# Reading an Interface One Edit at a Time: A Minibinder Against a DUF6036 Domain Protein

The target is a DUF6036 domain-containing protein.

Target sequence: MSLDNTKLLDFLGEVDKELSRRIVVVAVGGTAMTLLKAKPSTIDVDFTIPGEFYDEFEKAKKIVNPGFRVDLFQDGAVFITMLSEDYLKKSKPIRTKLKNIQLRALNPVDIVITKIARLDERDEQDIESCIKKFKIKKSQIIKRAKAIGYSGNDEVFKGNLEIMLKKFFG

Starting binder: SEREELLKKKKKLEKFLEAFENRIEAYEKRLAEDAGSDDDDSAHLMRLYFRAKQAYEDAEEEYQEIRRRLQ

Computed backbone of the complex, before any changes:
């Protein structure tokens, strides 16, 4: 099952009703790309949530009980990456009518970095789409990659990075 | 210095390990709830779980090595 922005916002609207205060929620991966209009829909619904808000969002999600998988990460952890502490400041606000959820999407360069670190077959297509949509420069990716906290085995990450940079920038 | 760089990496790994420990537990609960299901969504969840578990195990191994070096 894939979700477009209408279905994503409908889900978040239901979660919003179960919250008792304002919280920050950061969409990542394909969810972030869909909200930023870099792809029409997402199969995976993924968020990273500041630690102080994580349990509240998770509880509300369980009450809503959506018919699709929602993956929650914490404090800038995304897939197998721990992003730099400034991931939240660099994220993009998403305009919504939600009362409690302050929705944000990961910065496109951080989306690319997290997908390079994991790099499955679907990630390669998403990386290309982000680079083209947001006109991401090779230097932006290189600079941001040096700032991340942890992204798995260093040799694997550096190899993935080299391959993707060569493929998309020559 | 080498010690300062090891201490910085130790802190980053501690944050990573804590975040992913909760994540792995959540995957295990979801997999138990989906027990007996044999659809594409269950296979995808299993792949996510194994990748998260592998990343955690690699980070834990590196963390223990850093602790040994800092003794």
């Amino acid at each position: 099952m894939s979700l477009d922005n209408t279905k994503l916002l409908d889900f978040l609207g239901e979660v919003d009703k179960e919250l008792s205060r304002r919280i920050v929620v950061v969409a990542v991966g394909g969810t972030a790309m869909t909200l930023l209009k870099a792809k029409p829909s997402t199969i995976d619904v993924d968020f990273t949530i500041p630690g102080e808000f994580y349990d509240e969002f998770e509880k509300a999600k369980k009450i809503v009980n959506p018919g699709f998988r929602v993956d929650l990460f914490q404090d800038g952890a995304v897939f197998i990456t721990m992003l730099s502490e400034d991931y939240l400041k660099k994220s993009k606000p998403i305009r919504t009518k939600l009362k409690n959820i302050q929705l944000r999407a990961l910065n496109p360069v951080d989306i690319v970095i997290t997908k390079i670190a994991r790099l499955d077959e679907r990630d390669e297509q998403d990386i290309e789409s982000c680079i083209k949509k947001f006109k991401i420069k090779k230097s932006q990716i290189i600079k941001r990659a040096k700032a991340i906290g942890y992204s798995g085995n260093d040799e694997v990450f550096k190899g993935n990075l080299e391959i993707m940079l060569k493929k998309f920038f020559g | 210095s080498e010690r300062e760089e090891l201490l910085k990496k130790k802190k980053k790994l501690e944050k990573f390990l804590e975040a992913f420990e909760n994540r792995i537990e959540a995957y295990e609960k979801r997999l138990a709830e989906d027990a007996g299901s044999d659809d594409d969504d269950s296979a995808h969840l299993m792949r996510l779980y194994f990748r998260a578990k592998q990343a955690y195990e690699d980070a834990e191994e590196e963390y223990q090595e850093i602790r040994r070096r800092l003794q």

Every structure and every effect on binding described here comes from computation; none has been measured in a laboratory.

## 1. p.Phe16Ile + p.Arg51Trp

Q: Helix 1 of the binder gives up an aromatic ring at position 16 for a smaller, greasy side chain, while helix 2 trades a positive charge at position 51 for a large aromatic. What does the pair do?

A: Predicted affinity is lower, and the starting binder remains the working design. The modelled poses before and after are both too uncertain to assign contacts, so nothing at the interface explains the drop. Because the edits arrive together, neither can be blamed alone.

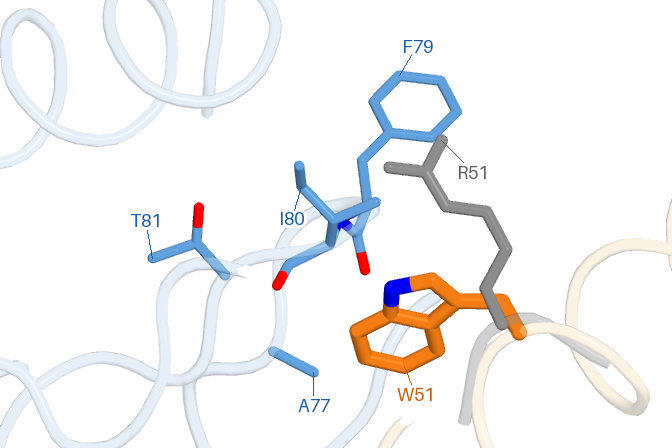
Close-up of p.Arg51Trp, with the old side chain gray, the new one orange and target residues Ala77, Phe79, Ile80 and Thr81 blue; the old binder is laid onto the new pose. These views use one predicted model apiece and draw its polar contacts as dashes; the text follows the consensus of the predictions, so the two can differ.

## 2. p.Lys15Leu

Q: What if Lys15, on helix 1, loses its charge and becomes leucine?

A: Lower predicted affinity again, so the edit is dropped. The pose is still unreliable on both sides of the comparison. Losing a positive charge may matter here, but no contact is available to support that.

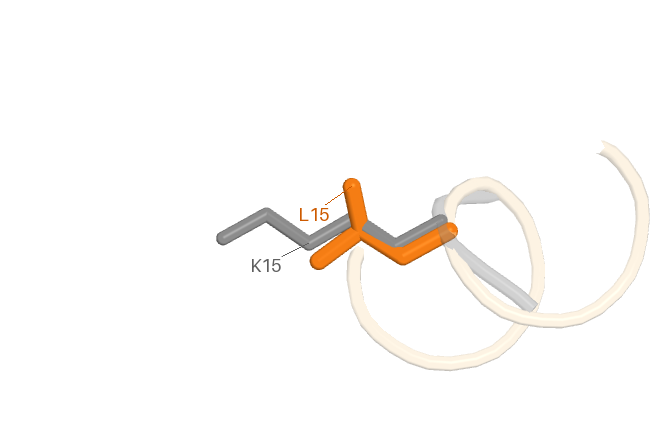
Close-up of p.Lys15Leu, the old binder laid onto the new pose, with no target residue close enough to be drawn.

## 3. p.Leu45Val

Q: Leu45 sits on helix 2. Does trimming it to valine matter?

A: Predicted affinity is essentially unchanged, and the working design stays as it was. Both side chains are nonpolar and similar in size, which may be why so little happens. With no dependable pose, that remains a guess.

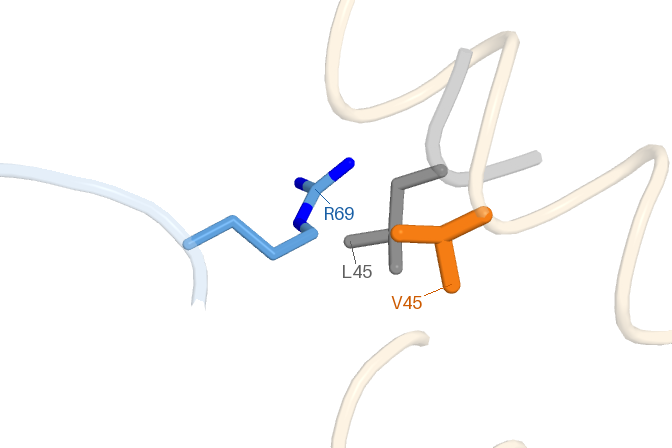
Close-up of p.Leu45Val, with target residue Arg69 drawn.

## 4. p.Arg51Tyr

Q: Position 51 on helix 2 returns, this time alone. How does tyrosine compare with arginine?

A: There is no real difference in predicted affinity, and the edit is not kept. Tyrosine brings an aromatic ring and gives up the charge, yet the model cannot place either side chain securely enough to say what it touches.

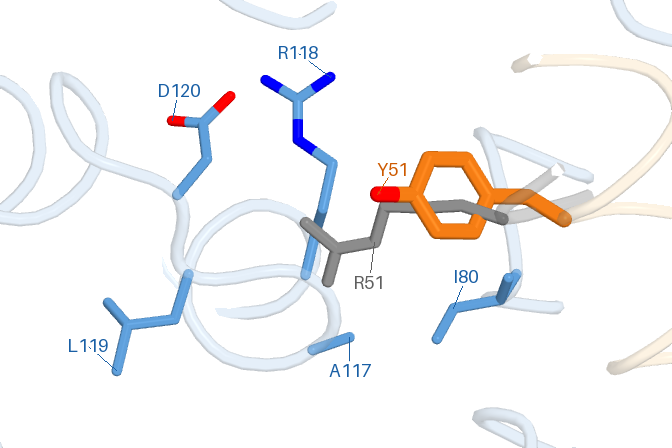
Close-up of p.Arg51Tyr, with target residues Ile80, Ala117, Arg118, Leu119 and Asp120 drawn.

## 5. p.Leu48Phe + p.Arg51Gln

Q: Two helix 2 positions change together: leucine 48 gains an aromatic ring, and arginine 51 becomes neutral but stays polar. Which way does the prediction go?

A: Neither way, to any meaningful degree: predicted affinity is about level, and the working design stands. The poses remain too doubtful to interpret, and opposing effects from the two edits could be hidden in the result.

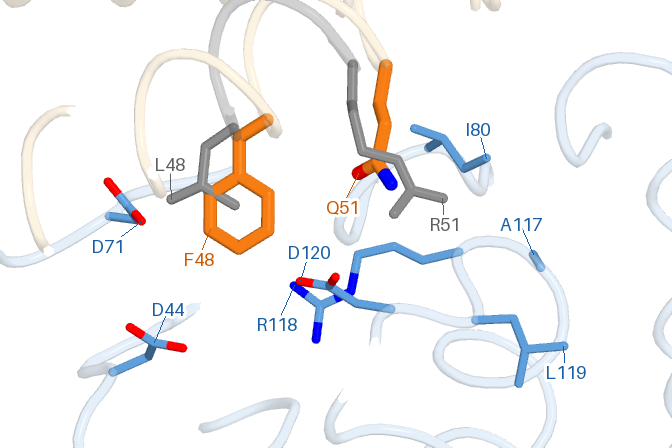
Close-up of p.Leu48Phe and p.Arg51Gln, with target residues Asp44, Asp71, Ile80, Ala117, Arg118, Leu119 and Asp120 drawn.

## 6. p.Lys12Arg + p.Ser42Arg + p.Leu48Phe

Q: Phenylalanine 48 is tried again, now beside two arginines, one at position 12 on helix 1 and one at 42 on helix 2. Do the three together help?

A: Predicted affinity is about the same, and none of the three is carried forward. This variant does have a readable pose: Arg12 rests against the target's Gly149, Phe48 lies against its Arg118, and Arg42 finds no lasting partner. The working design offers no trustworthy pose for comparison, so what these contacts replace is unknown.

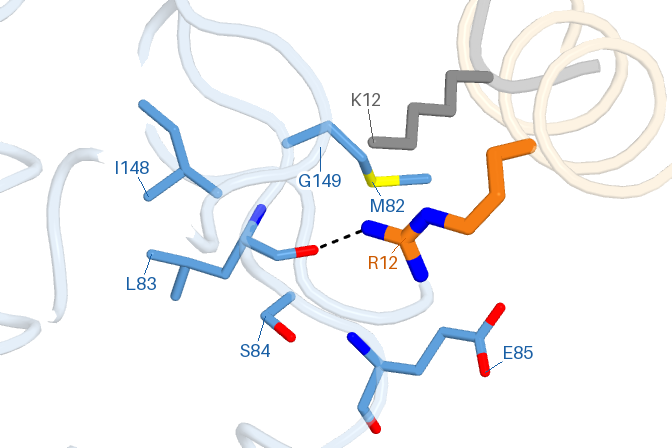
Close-up of p.Lys12Arg, with target residues Met82, Leu83, Ser84, Glu85, Ile148 and Gly149 drawn.

## 7. p.Lys15Arg

Q: Leucine has already been tried at position 15 on helix 1. What about arginine, which keeps lysine's positive charge on a different head group?

A: Predicted affinity is much higher, and this variant becomes the working design. Arg15 forms a salt bridge with the target's Glu85, hydrogen-bonds to the backbone of Leu83 and lies along Met82. Opposite charges suit each other here, but lysine is also positive, so charge alone cannot account for the gain. The earlier pose is too uncertain to show what changed.

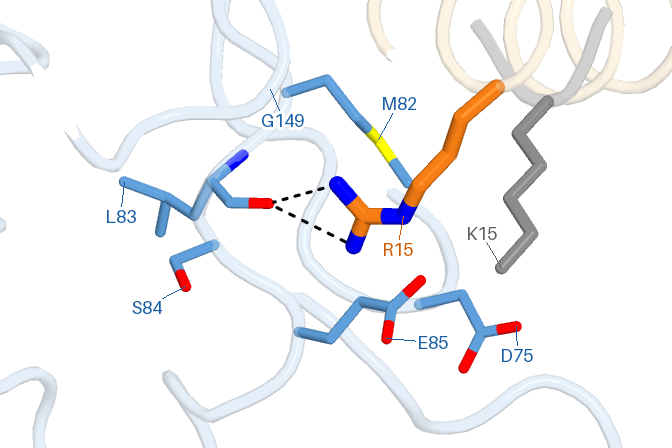
Close-up of p.Lys15Arg, with target residues Asp75, Met82, Leu83, Ser84, Glu85 and Gly149 drawn.

## 8. p.Arg23Ala + p.Glu62Leu

Q: Two charged residues, Arg23 on helix 1 and Glu62 on helix 2, both become nonpolar. What follows?

A: Predicted affinity is lower, so the working design is kept. Before the edits, Arg23 lies against the target's Phe73 and hydrogen-bonds to the backbone of Phe79; Ala23 makes no lasting contact. Glu62 hydrogen-bonds to Tyr150 and rests on it, despite sitting near the like-charged Asp154, whereas Leu62 only grazes both. The likely cost is lost hydrogen bonding, though the share owed to each edit is unknown.

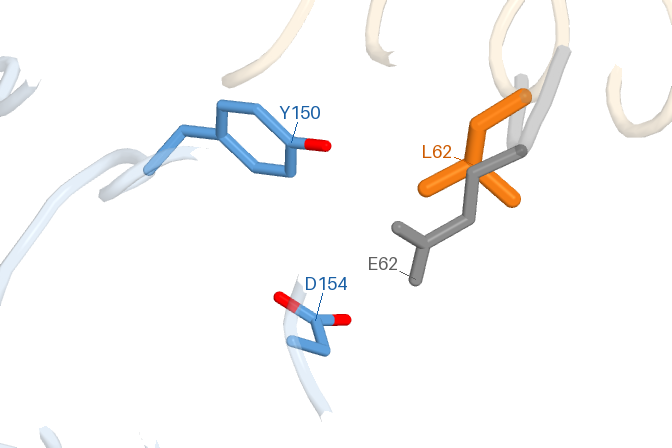
Close-up of p.Glu62Leu, with target residues Tyr150 and Asp154 drawn.

## 9. p.Arg23Gln + p.Arg30Gln

Q: Suppose two helix 1 arginines, 23 and 30, become glutamine: no charge, but still polar. Better or worse?

A: Predicted affinity is higher, and both edits enter the working design. Gln23 keeps contact with the target's Phe73, adds Gln74, and hydrogen-bonds to the backbone of Gln74 instead of Phe79. Arg30 had sat near the like-charged Lys61; Gln30 hydrogen-bonds to Tyr54 and lies against Glu58. Relief from that repulsion may contribute, but the edits are not separated. The gain comes even though the binder's Asp41 and Arg51 lose salt bridges to the target's Arg69 and Asp120.

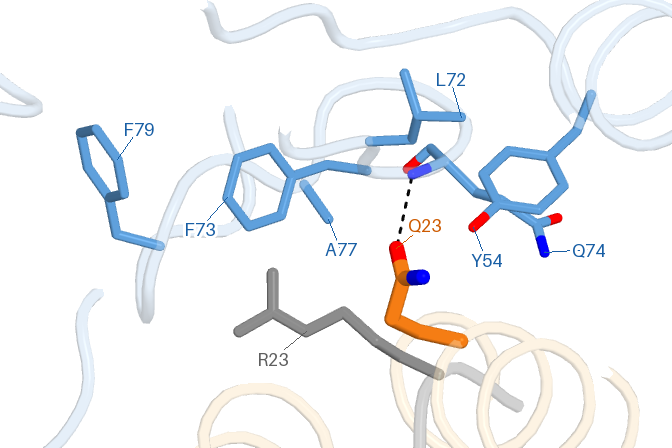
Close-up of p.Arg23Gln, with target residues Tyr54, Leu72, Phe73, Gln74, Ala77 and Phe79 drawn.

## 10. p.Tyr27Ile

Q: Tyr27 is on helix 1. Can isoleucine stand in for it?

A: Predicted affinity hardly moves, and tyrosine stays in the working design. Tyr27 hydrogen-bonds to the backbone of the target's Leu72, which isoleucine's side chain cannot do, and Ile27 makes no lasting contact. Elsewhere, the binder's Phe20 gains contact with Phe79 and Thr81, which may offset the loss.

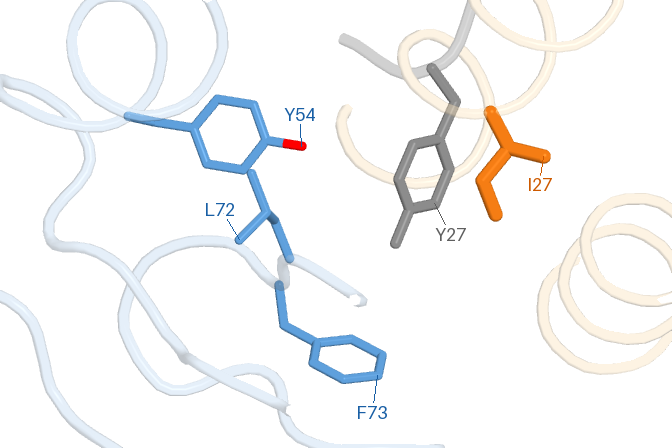
Close-up of p.Tyr27Ile, with target residues Tyr54, Leu72 and Phe73 drawn.

## 11. p.Phe16Trp

Q: Position 16 on helix 1 comes up again, this time with a larger aromatic. Does tryptophan improve on phenylalanine?

A: No: predicted affinity is lower, and Phe16 is retained. Both rings lie against the target's Met82 and Tyr150, and Trp16 even adds a hydrogen bond to the backbone of Ile80. The local contacts therefore do not explain the loss. Tryptophan's extra bulk may disturb its surroundings, since the binder's Ala59 loses its contact with Tyr150.

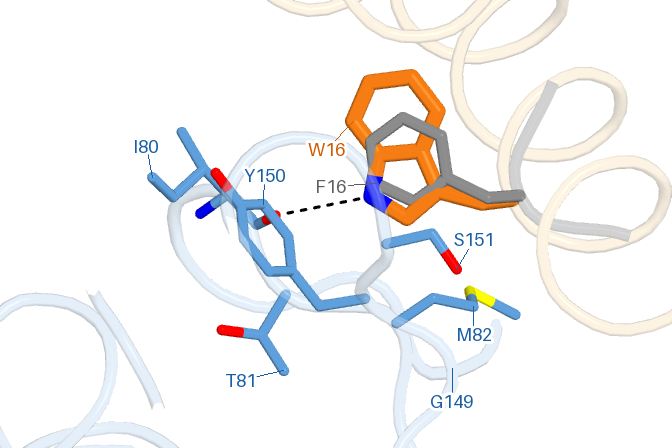
Close-up of p.Phe16Trp, with target residues Ile80, Thr81, Met82, Gly149, Tyr150 and Ser151 drawn.

## 12. p.Arg15Asn

Q: How much does the working design now depend on Arg15 in helix 1? Asparagine, shorter and uncharged, puts it to the test.

A: Predicted affinity is about the same, and arginine stays. That is surprising, because Asn15 loses every lasting contact Arg15 had: the salt bridge with the target's Glu85, the hydrogen bond to Leu83's backbone and the packing against Met82. Phe16 picks up Ile80 and Thr81, which might compensate, but the contacts do not settle the matter.

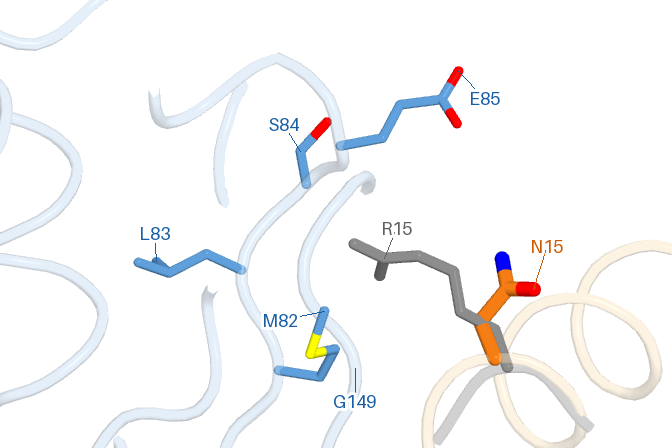
Close-up of p.Arg15Asn, with target residues Met82, Leu83, Ser84, Glu85 and Gly149 drawn.

## 13. p.Leu48Phe

Q: Phenylalanine at position 48 on helix 2 has appeared twice in company. What does it do alone, in the present working design?

A: Predicted affinity is higher, and the edit is carried forward. Leu48 touches only the target's Asp71; Phe48 keeps that contact and also reaches Phe73 and Phe79. A larger aromatic side chain plausibly suits these two aromatic neighbors. The earlier combinations lacked these contacts or a readable pose, so the benefit may depend on how the binder sits.

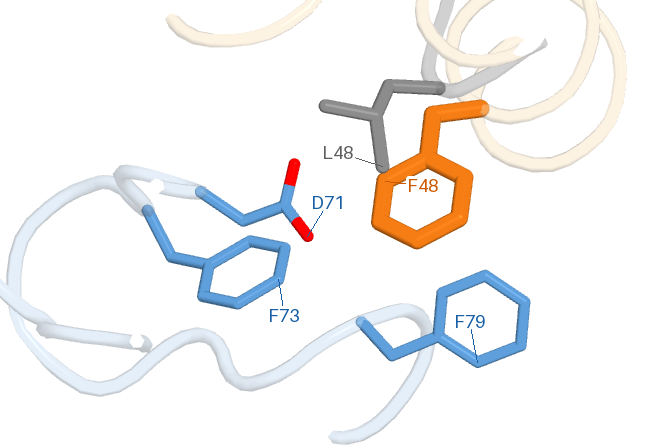
Close-up of p.Leu48Phe, with target residues Asp71, Phe73 and Phe79 drawn.

## 14. p.Lys12Phe + p.Asp58Asn + p.Ala59Gly

Q: A charged residue on helix 1 becomes aromatic, while helix 2 loses a charge at 58 and a methyl group at 59. What is the combined effect?

A: Predicted affinity is higher, and all three edits join the working design. Lys12 hydrogen-bonds to the backbone of the target's Lys146 and Ile148 and touches Ile148 and Gly149. Phe12 gives up those bonds but lies against Met82, Leu83, Ile148, Gly149 and Tyr150, a largely nonpolar setting that should suit it. Position 58 makes only marginal contact with Tyr150 either way, while Gly59 replaces alanine's packing on Tyr150 with a hydrogen bond from its own backbone. The gain belongs to the set.

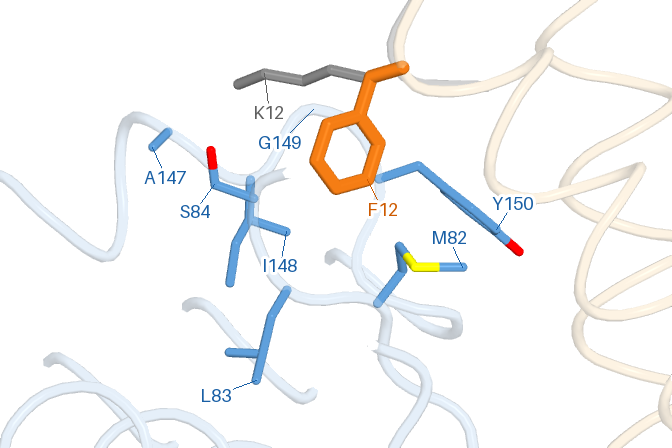
Close-up of p.Lys12Phe, with target residues Met82, Leu83, Ser84, Ala147, Ile148, Gly149 and Tyr150 drawn.

## 15. p.Lys9Arg + p.Glu33Asp + p.Ala55Ile

Q: Two edits on helix 1 preserve charge, and one on helix 2 turns a small alanine into bulky isoleucine. Is the trio tolerated?

A: Predicted affinity is much lower, and the working design is unchanged. Asp33 keeps Glu33's salt bridge with the target's Lys62, while Arg9 has a looser hold near Gly149 than Lys9 had. Ala55 rests against Ile80 and Gly152, with a backbone hydrogen bond to Tyr150; Ile55 loses all of these and meets Ser151 instead. Isoleucine's bulk is a plausible cause, but not an isolated one.

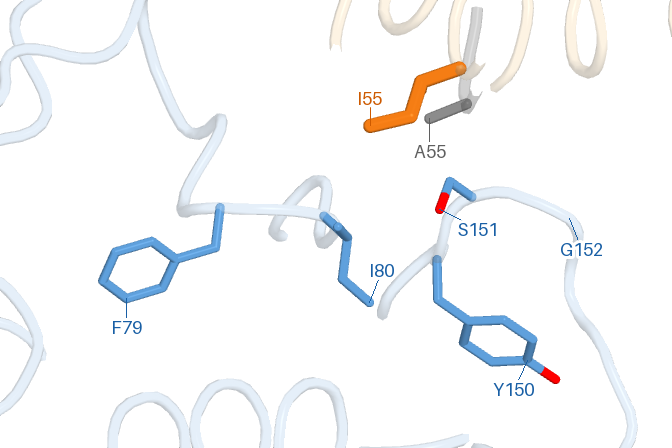
Close-up of p.Ala55Ile, with target residues Phe79, Ile80, Tyr150, Ser151 and Gly152 drawn.

## 16. p.Glu33Trp

Q: Glu33, on helix 1, now changes by itself, from a negative charge to a large aromatic. Does predicted binding shift?

A: Barely, if at all: predicted affinity is about the same, and Glu33 stays. Its salt bridge with the target's Lys62 disappears, but Trp33 lies against that same lysine. The new packing may roughly make up for the lost charge pairing.

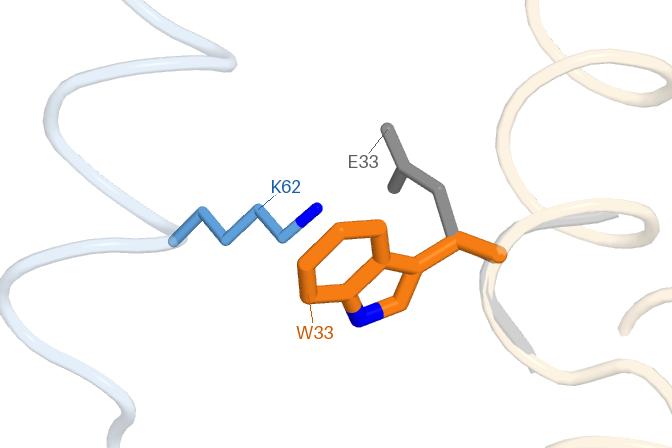
Close-up of p.Glu33Trp, with target residue Lys62 drawn.

## The best design

The overall best is the variant from section 14, with much higher predicted affinity than the starting binder. It carries p.Lys12Phe, p.Lys15Arg, p.Arg23Gln, p.Arg30Gln, p.Leu48Phe, p.Asp58Asn and p.Ala59Gly.

Final binder: SEREELLKKKKFLERFLEAFENQIEAYEKQLAEDAGSDDDDSAHLMRFYFRAKQAYENGEEEYQEIRRRLQ

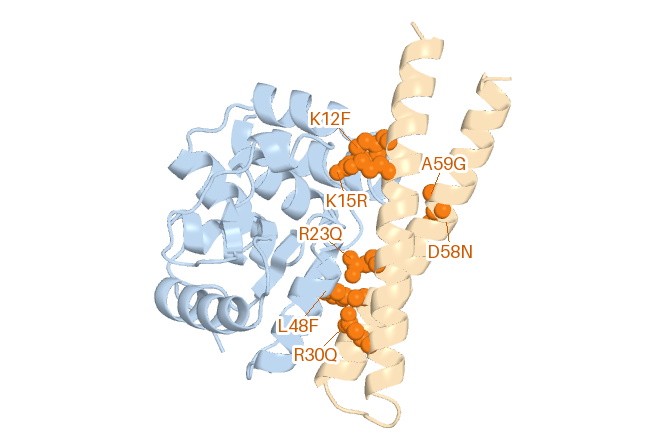
The whole final complex, with the target pale blue, the binder pale orange and the side chains that differ from the start shown as orange spheres.

## What this target wants from a binder

The predictions favor an aromatic row on helix 1. Phe12, Phe16 and Phe20 lie along a target surface that includes Met82, Ile80 and Tyr150. Phenylalanine is the best choice tried at 16: tryptophan lowers predicted affinity, as does isoleucine in a paired variant. Phe12 arrived with two other edits, and Phe20 was never varied, so their individual value is less certain. On helix 2, Phe48 has the clearest support, reaching the target's Phe73 and Phe79.

Around the target's strand residues Leu72 to Gln74, the predictions favor a polar side chain at binder position 23. Glutamine appears in a successful pair, and alanine in an unsuccessful one. Arginine at 15 brings a large predicted gain over lysine, and leucine does worse, yet asparagine later matches arginine, so its importance seems to depend on the rest of the design.

Near the target's Tyr150 and Gly152, small residues at binder positions 55 and 59 look sensible, because they accompany backbone hydrogen bonds to Tyr150. Bulk at 55 is best avoided, though that warning comes from a combined variant. Position 33 can apparently meet the target's Lys62 through either charge or an aromatic surface, and position 27 tolerates losing its hydrogen bond. The broader lesson is to match side chains to their neighbors, and not to assume that every visible contact contributes equally to predicted affinity.